# Editing an antibody Fv against the BRCT domain of PAX-interacting protein 1

The target was a BRCT domain of bovine PAX-interacting protein 1.

Target sequence: VPEEMFKEVKYYAVGDLDPQVIQLLKAGKAKEVSYNALASHIISEDGDNPEVGEAREVFDLPVVKPSWVILSVQCGALLPVNGFSP

Starting Fv, with heavy (HC) and light (LC) chains each numbered sequentially: VH: EVQLVESGGGLVQPGRSLRLSCTASGFTFITNHISWVRQAPGKGLEWVAEIQTKSKNYHTEYAESVKGRFTISRDDSKSIVYLQMNSLRTEDTALYYCTRLGPPKKRPKKNHPSREEVWGKGTTVTVSS VL: DIQMTQSPSSVSASVGDRVTITCRASQSIDNVLNWYQQKPGKAPKLLIYAAKYLQSGVPSRFSGSGSGTDFTLTISSLQPEDFASYFCQQLDSFPLTFGGGTKVEME

The two are predicted to dock like this:
Amino acid sequence: VPEEMFKEVKYYAVGDLDPQVIQLLKAGKAKEVSYNALASHIISEDGDNPEVGEAREVFDLPVVKPSWVILSVQCGALLPVNGFSP
Amino acid sequence: EVQLVESGGGLVQPGRSLRLSCTASGFTFITNHISWVRQAPGKGLEWVAEIQTKSKNYHTEYAESVKGRFTISRDDSKSIVYLQMNSLRTEDTALYYCTRLGPPKKRPKKNHPSREEVWGKGTTVTVSS
Amino acid sequence: DIQMTQSPSSVSASVGDRVTITCRASQSIDNVLNWYQQKPGKAPKLLIYAAKYLQSGVPSRFSGSGSGTDFTLTISSLQPEDFASYFCQQLDSFPLTFGGGTKVEME
């Protein structure tokens, strides 16, 4: 994992994240933020969860699947959020 | 109208129990974490407890001063949050607010009526011999 | 637990004065800090979130700054309606602790 590749990522998880995804985020210096702190990204596998809908419509936050984390690490660089929308 | 309305406060003796209720209306309750914050007469604010949403498995957190004595819970079908307060002490005397804390607005949109920070008016708990 | 040390505990000021209130966290909380105003008999009102962003409807004379452990709320020109108590709160980690408060009162 590139050091600090996720240092600008302050995420809020909707639902449970796979422990492997959590470890990758931590290794890249991402920070999990408390509810309604100034999150940069919402991470959710479920696009139908009401919290995801609220994040998109009220807060205009990017919502990405956990695969965004995994594939960004595999590519060695932060991938665009487009294409990872749940 | 977005509201949180607290009830259930009163005068009780030390060692007794009291249950507070917080009824929510006018916003999407099931997507919101809800907290209790208290304020002793003439003193500052103290965060007491929080309960999170179903997507967080209703995770709860407590201030150390109340851990083991207070229990926060919620009924999403009724849009109510409860605070069960056991083994009450005189230092628990306070006005208890129910609140939806700190909604973030990194890129705030106009027309966010349901996401404004919300506090109730509070319910008074007095613990005295 | 993260301790929030707020100072001063009170300040006497006149309309038009610049008022500065500080909060210090016992460990880094990045920018995850709110400022609230509370008038007697009323619930707190959010002024600043994420250390520096004004809540909707809050006058521009209020500003916030800081990151890490040291934070400042500034009222650039005090108005009569600004005599109140002010509190910071960190929301970085549980428990979500408040500072002890600052009472801004008329000189």
């Amino acid at each position: 994992v590139p050091e600090e590749m996720f240092k600008e990522v302050k995420y809020y998880a909707v639902g449970d994240l796979d422990p492997q995804v959590i470890q990758l985020l931590k290794a890249g210096k991402a920070k999990e933020v408390s509810y309604n702190a100034l999150a940069s990204h919402i991470i959710s596998e479920d696009g139908d969860n009401p919290e995801v809908g609220e994040a998109r419509e009220v807060f205009d936050l990017p919502v990405v699947k956990p695969s965004w984390v995994i594939l960004s690490v595999q590519c060695g660089a932060l991938l665009p959020v487009n294409g990872f929308s749940p | 109208e977005v509201q949180l309305v607290e009830s259930g406060g009163g005068l009780v003796q030390p060692g007794r129990s009291l249950r507070l209720s917080c009824t929510a209306s006018g916003f999407t309750f099931i997507t919101n974490h809800i907290s209790w914050v208290r304020q002793a007469p003439g003193k500052g604010l103290e965060w007491v407890a929080e309960i999170q949403t179903k997507s967080k498995n209703y995770h709860t957190e407590y201030a150390e001063s109340v851990k083991g004595r207070f229990t926060i819970s919620r009924d999403d079908s009724k849009s109510i949050v409860y605070l069960q307060m056991n083994s009450l002490r005189t230092e628990d005397t306070a006005l208890y607010y129910c609140t939806r804390l700190g909604p973030p607005k990194k890129r705030p949109k106009k027309n966010h009526p349901s996401r404004e920070e919300v506090w109730g008016k509070g319910t008074t708990v007095t613990v005295s011999s | 637990d993260i301790q929030m040390t707020q100072s001063p505990s009170s300040v006497s000021a006149s309309v038009g004065d610049r008022v500065t209130i500080t909060c210090r966290a016992s460990q880094s909380i990045d920018n995850v800090l709110n400022w609230y105003q509370q008038k007697p008999g009323k619930a707190p009102k959010l002024l600043i979130y994420a250390a520096k962003y004004l809540q909707s409807g809050v006058p521009s004379r209020f500003s916030g700054s800081g990151s890490g452990t040291d934070f400042t709320l500034t009222i650039s020109s005090l108005q009569p309606e600004d005599f109140a108590s002010y509190f910071c709160q960190q929301l970085d980690s549980f428990p979500l602790t408040f500072g002890g408060g600052t009472k801004v009162e008329m000189e």

Every structure and binding outcome here is a computed prediction, with no affinity measurement behind it.

## Design 1: HC H33D

HC H33D, in CDR-H1, was predicted to weaken binding. The histidine had hydrogen-bonded to target Y12 and rested against both Y12 and Y35. With aspartate, the complex could not be modelled reliably. A short, charged side chain was probably a poor substitute for a ring beside two tyrosines. The starting Fv remained the working design.

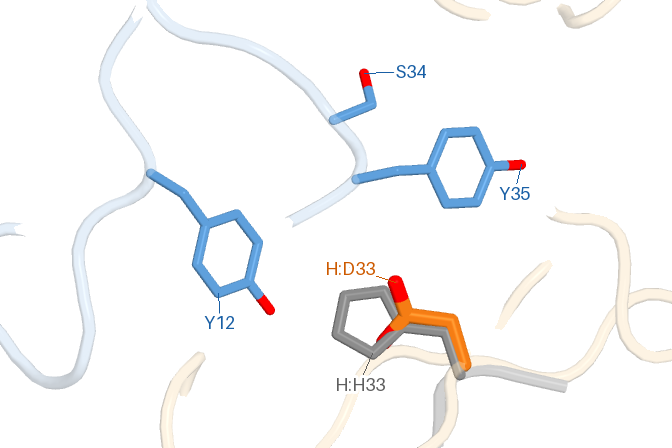
HC H33D beside target Y12, S34 and Y35, with the old side chain in gray, the new one in orange and target residues in blue. These views use one predicted model apiece and draw its polar contacts as dashes; the discussion ignores those that don't recur across predictions.

## Design 2: LC L91K

Predicted binding hardly moved with LC L91K in CDR-L3, so the edit was set aside. The hydrogen bond to target S34 came from this residue's backbone and survived the swap. Lysine also reached target N36, to no apparent benefit.

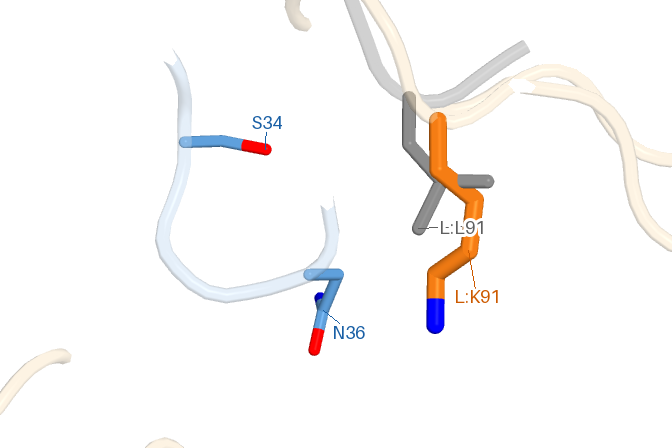
LC L91K with target S34 and N36.

## Design 3: LC L91Y

LC L91Y also left predicted binding about the same and was not kept. Tyrosine lay against target L38, while the backbone bond to S34 disappeared. Three quite different side chains had fared alike, suggesting a tolerant position.

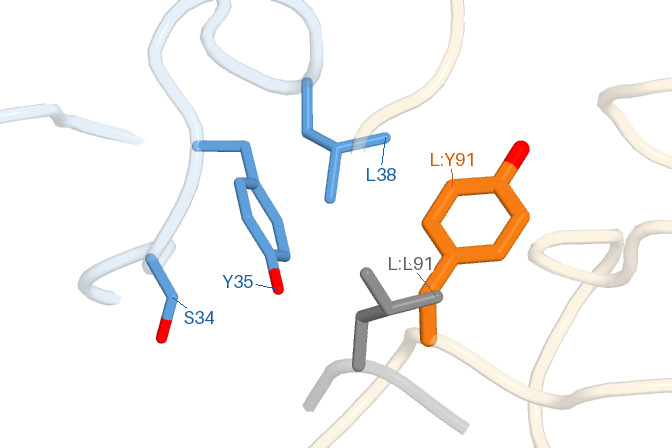
LC L91Y with target S34, Y35 and L38.

## Design 4: HC S55H

In CDR-H2, HC S55H was predicted to weaken binding sharply and was dropped. Serine had hydrogen-bonded to target E51, whereas histidine yielded no trustworthy model of the complex. Its ring may have been too bulky for a spot that suited a small hydroxyl.

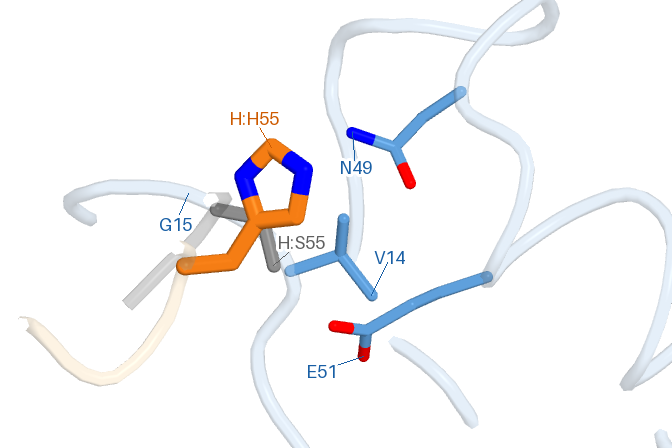
HC S55H near target V14, G15, N49 and E51.

## Design 5: HC R115N and LC D92G

Together, HC R115N and LC D92G made little difference to predicted binding, and neither was retained. The CDR-H3 arginine had hydrogen-bonded to target Y35 and N36, formed a salt bridge with E54, and touched V58 and F59. Asparagine kept only the last two contacts. In CDR-L3, glycine gave up a salt bridge to target K31. The contacts did not explain why so much could be lost so cheaply.

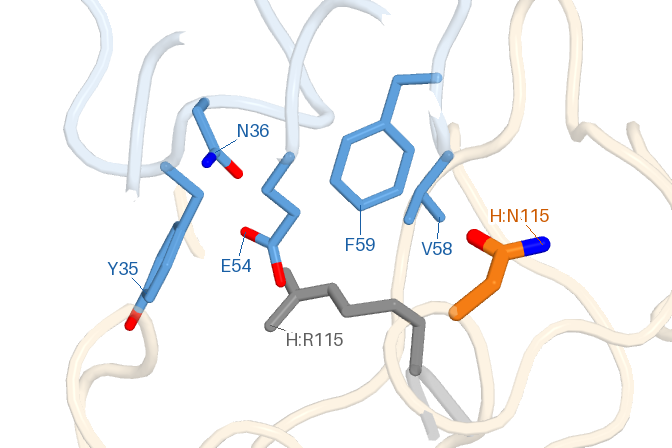
HC R115N with target Y35, N36, E54, V58 and F59.

## Design 6: HC L101N

HC L101N, in CDR-H3, was predicted to leave binding essentially unchanged. Leucine had only grazed target N36, and asparagine only grazed Y35, so little seemed to be at stake. The working design kept its leucine.

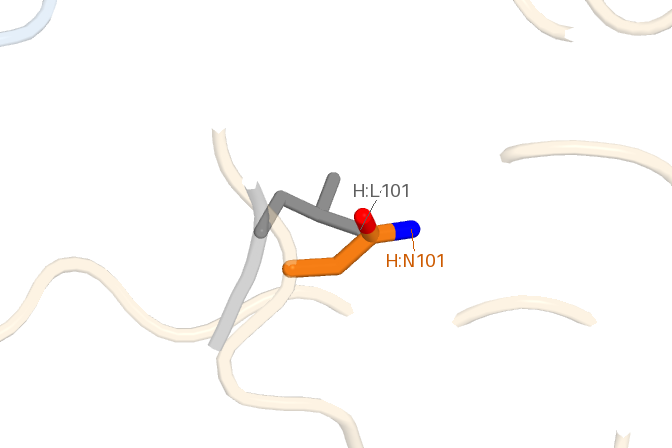
HC L101N, with no target residue close enough to draw.

## Design 7: HC Q52R

The CDR-H2 edit HC Q52R was predicted to strengthen binding. Glutamine had made no lasting contact, but arginine lay against target S34 and hydrogen-bonded to its backbone. Its longer reach and several hydrogen-bond donors plausibly made that possible. HC H33 stopped packing against target Y12, apparently an affordable loss. This became the working design.

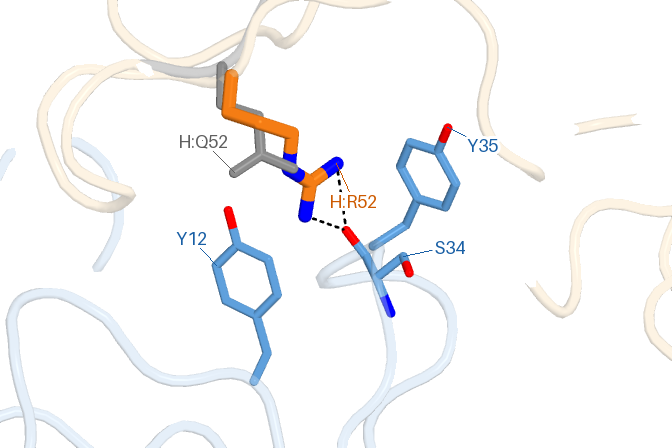
HC Q52R beside target Y12, S34 and Y35.

## Design 8: HC S114N and LC I29V

Predicted binding strengthened with HC S114N and LC I29V, and both were carried forward. In CDR-H3, asparagine hydrogen-bonded to target E54 where serine had had no stable partner, and HC K105 came against target V58. LC position 29, in CDR-L1, made no consistent contact before or after. An amide donating to a carboxylate was the likelier explanation, though the edits were never tested separately.

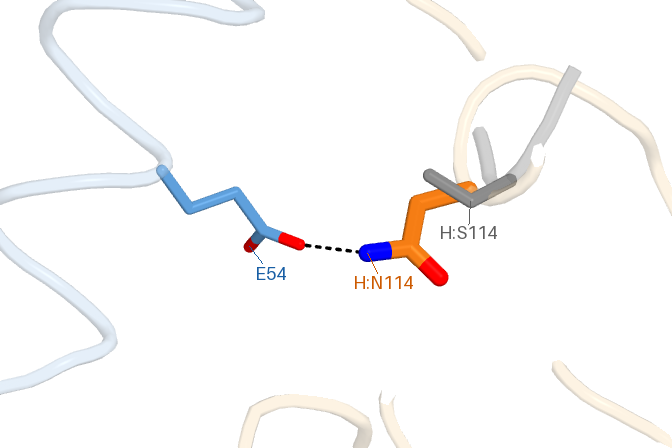
HC S114N with target E54.

## Design 9: HC R52Q

The reversion HC R52Q was predicted to weaken binding greatly. Both the packing on target S34 and the bond to its backbone vanished, and the return of HC H33's packing against target Y12 did not compensate. This supported the value of the arginine, which stayed.

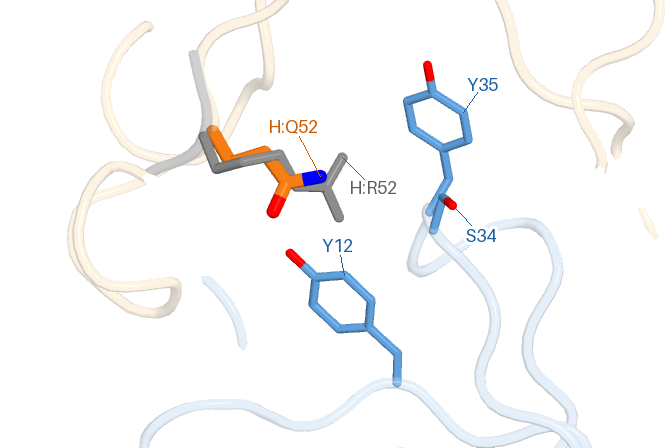
HC R52Q beside target Y12, S34 and Y35.

## Design 10: HC E50L

HC E50L, in CDR-H2, was predicted to weaken binding severely and was discarded. Glutamate had both touched and hydrogen-bonded to target Y35. Leucine's side chain could offer no such bond, although the resulting model was too uncertain for its contacts to be read.

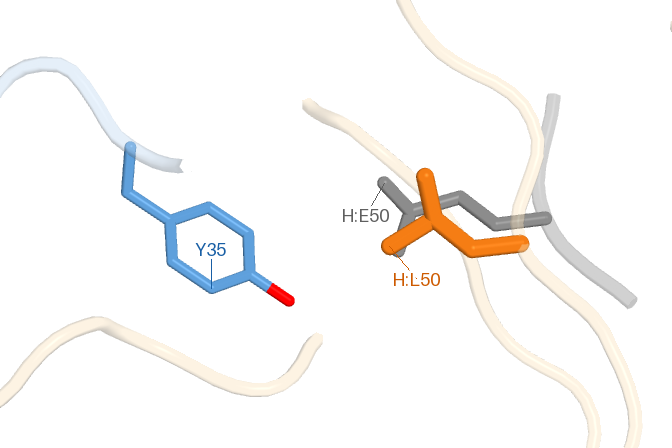
HC E50L with target Y35.

## Design 11: HC E50S

Predicted binding was also much weaker with HC E50S. Serine made no stable contact with the target, and HC K105 lost its contact with target V58. Since neither a hydrophobic nor a short polar replacement served, engaging target Y35 probably took both reach and a hydrogen-bond acceptor. Glutamate was kept.

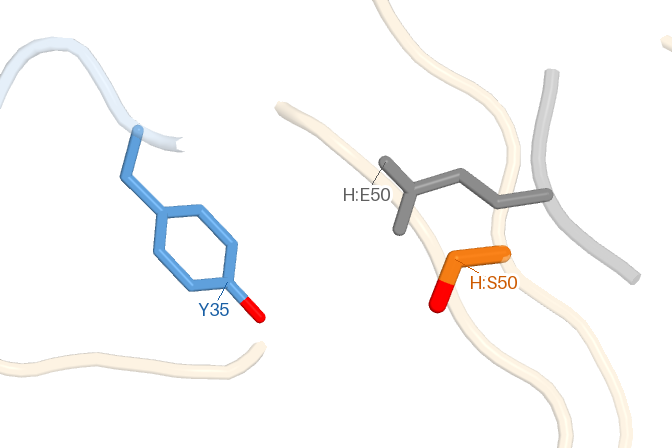
HC E50S with target Y35.

## Design 12: HC R52S and HC T53V

The neighboring edits HC R52S and HC T53V were predicted to weaken binding substantially, and both were dropped. Serine lost the hold on target S34. Valine, lacking threonine's hydroxyl, lost the hydrogen bond to target E51 and merely brushed E51 and Y12.

Three other links went too: HC S55 to the target G15 backbone, HC N57 to target D16, and LC D30 to target K31. The damage could not be apportioned between the edits.

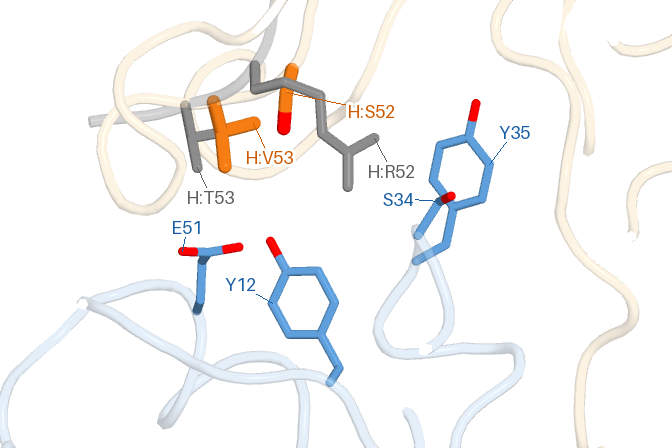
HC R52S and HC T53V with target Y12, S34, Y35 and E51.

## Design 13: HC R52Q and HC P103A

Combining HC R52Q with HC P103A weakened predicted binding by a wide margin, so the working design stood. Glutamine scarcely reached target S34. The CDR-H3 proline had nestled against target Y35, A37 and L38, while alanine only skimmed the last two.

HC H33 gained contacts with target Y12 and S34, HC R115 replaced HC N114 as a partner of target E54, and LC D30 lost its salt bridge to target K31. Because HC R52Q was very costly alone, the proline's importance remained unclear.

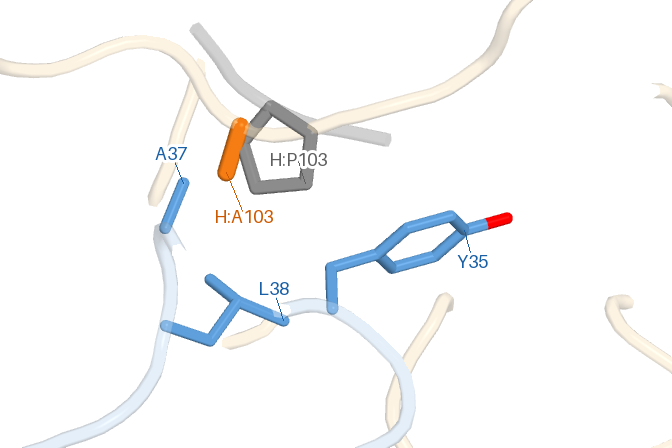
HC P103A with target Y35, A37 and L38.

## Design 14: HC G102Q

HC G102Q, in CDR-H3, was predicted to strengthen binding and joined the working design. Glycine had made only glancing contact with target Y35. Glutamine hydrogen-bonded to target N36 and leaned on F59, seemingly filling unused space with a side chain suited to both a polar and an aromatic neighbor. HC N114 also settled against target E54, while HC K105 left target V58.

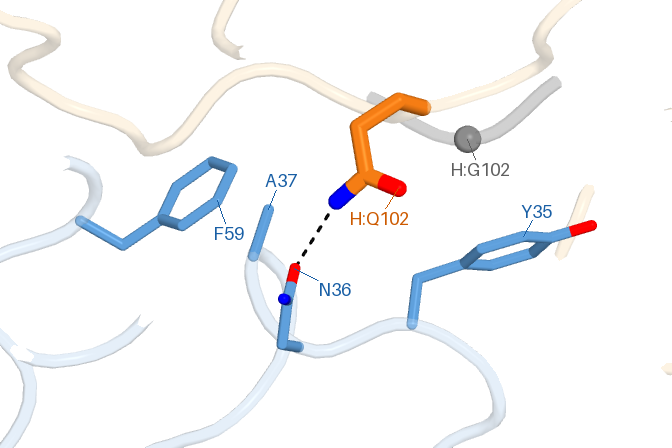
HC G102Q among target Y35, N36, A37 and F59.

## Design 15: HC E117M

Further along CDR-H3, HC E117M strengthened predicted binding and was adopted. Neither residue engaged the target steadily, so the contacts offered no explanation. Removing a negative charge from a loop that faced acidic target residues such as E54 and D60 may have helped, as may a change in the loop's shape.

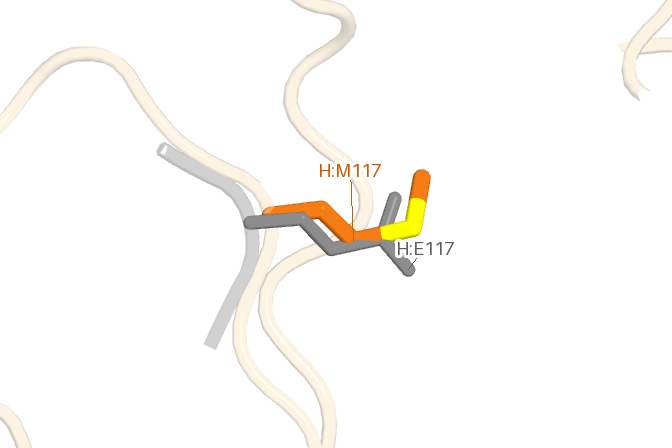
HC E117M, with no target residue near enough to show.

## Design 16: HC N114Q and HC R115N

HC N114Q with HC R115N had no clear effect on predicted binding, and the pair was not kept. Glutamine preserved the contacts with target E54 and added V58, while HC position 115 moved from target V58 to F59. HC Q102 traded target F59 for A37, and LC L96 lost contact with target Y35. These exchanges appeared to balance out.

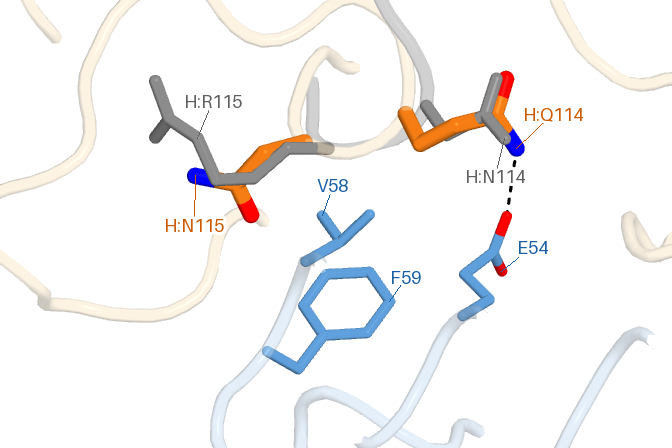
HC N114Q and HC R115N with target E54, V58 and F59.

## Design 17: HC S35I

HC S35I, in CDR-H1, was predicted to weaken binding drastically and was rejected. Serine had hardly touched target Y35; isoleucine pressed against it, and the binding pose shifted. HC H33 gained contacts with target Y12 and S34, as did HC L101 with target Y35. However, HC R52 lost its bond to target S34, and HC Q102 lost both target N36 and F59. The added bulk probably pushed the partners out of register.

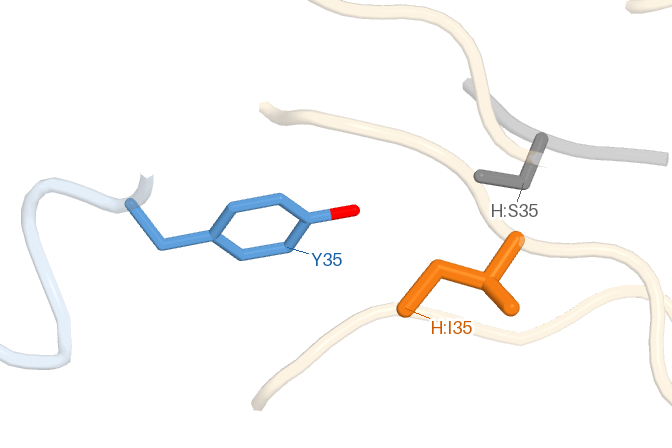
HC S35I with target Y35.

## The final design

Design 15 was the best overall, with far stronger predicted binding than the start and a confidently modelled interface. It carried HC Q52R, G102Q, S114N and E117M, plus LC I29V.

Final sequence: VH: EVQLVESGGGLVQPGRSLRLSCTASGFTFITNHISWVRQAPGKGLEWVAEIRTKSKNYHTEYAESVKGRFTISRDDSKSIVYLQMNSLRTEDTALYYCTRLQPPKKRPKKNHPNREMVWGKGTTVTVSS VL: DIQMTQSPSSVSASVGDRVTITCRASQSVDNVLNWYQQKPGKAPKLLIYAAKYLQSGVPSRFSGSGSGTDFTLTISSLQPEDFASYFCQQLDSFPLTFGGGTKVEME

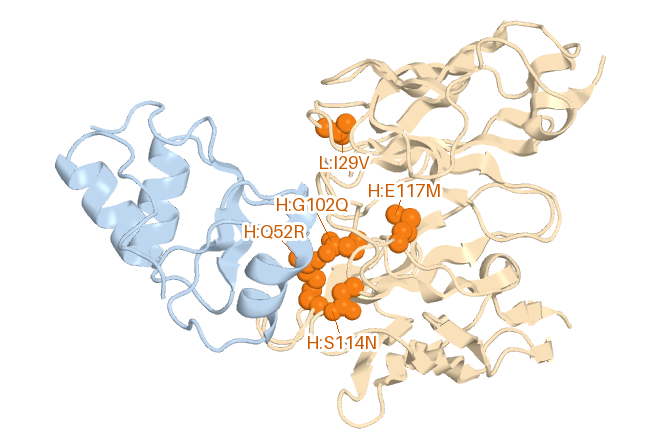
The final complex, with the target in pale blue, the binder in pale orange and side chains that differ from the start as orange spheres.

## What this target wants from a binder

The predictions favored long polar side chains around target S34, Y35 and N36: arginine at HC 52 for the S34 backbone, glutamate at HC 50 for Y35, and glutamine at HC 102 for N36 and nearby F59. Histidine at HC 33 suited target Y12 and Y35.

The target's acidic residues were met by hydrogen-bond donors: small hydroxyls at HC 53 and 55 for E51, and an amide at HC 114 for E54, though HC 53 and 114 were only edited alongside other positions. Methionine was favored over glutamate at HC 117, while LC 91, LC 92 and HC 115 appeared tolerant.

The predictions argued against bulk at HC 35 or 55, aspartate at HC 33, shorter side chains at HC 52, and leucine or serine at HC 50. Extra packing was a poor trade when it displaced the central hydrogen bonds.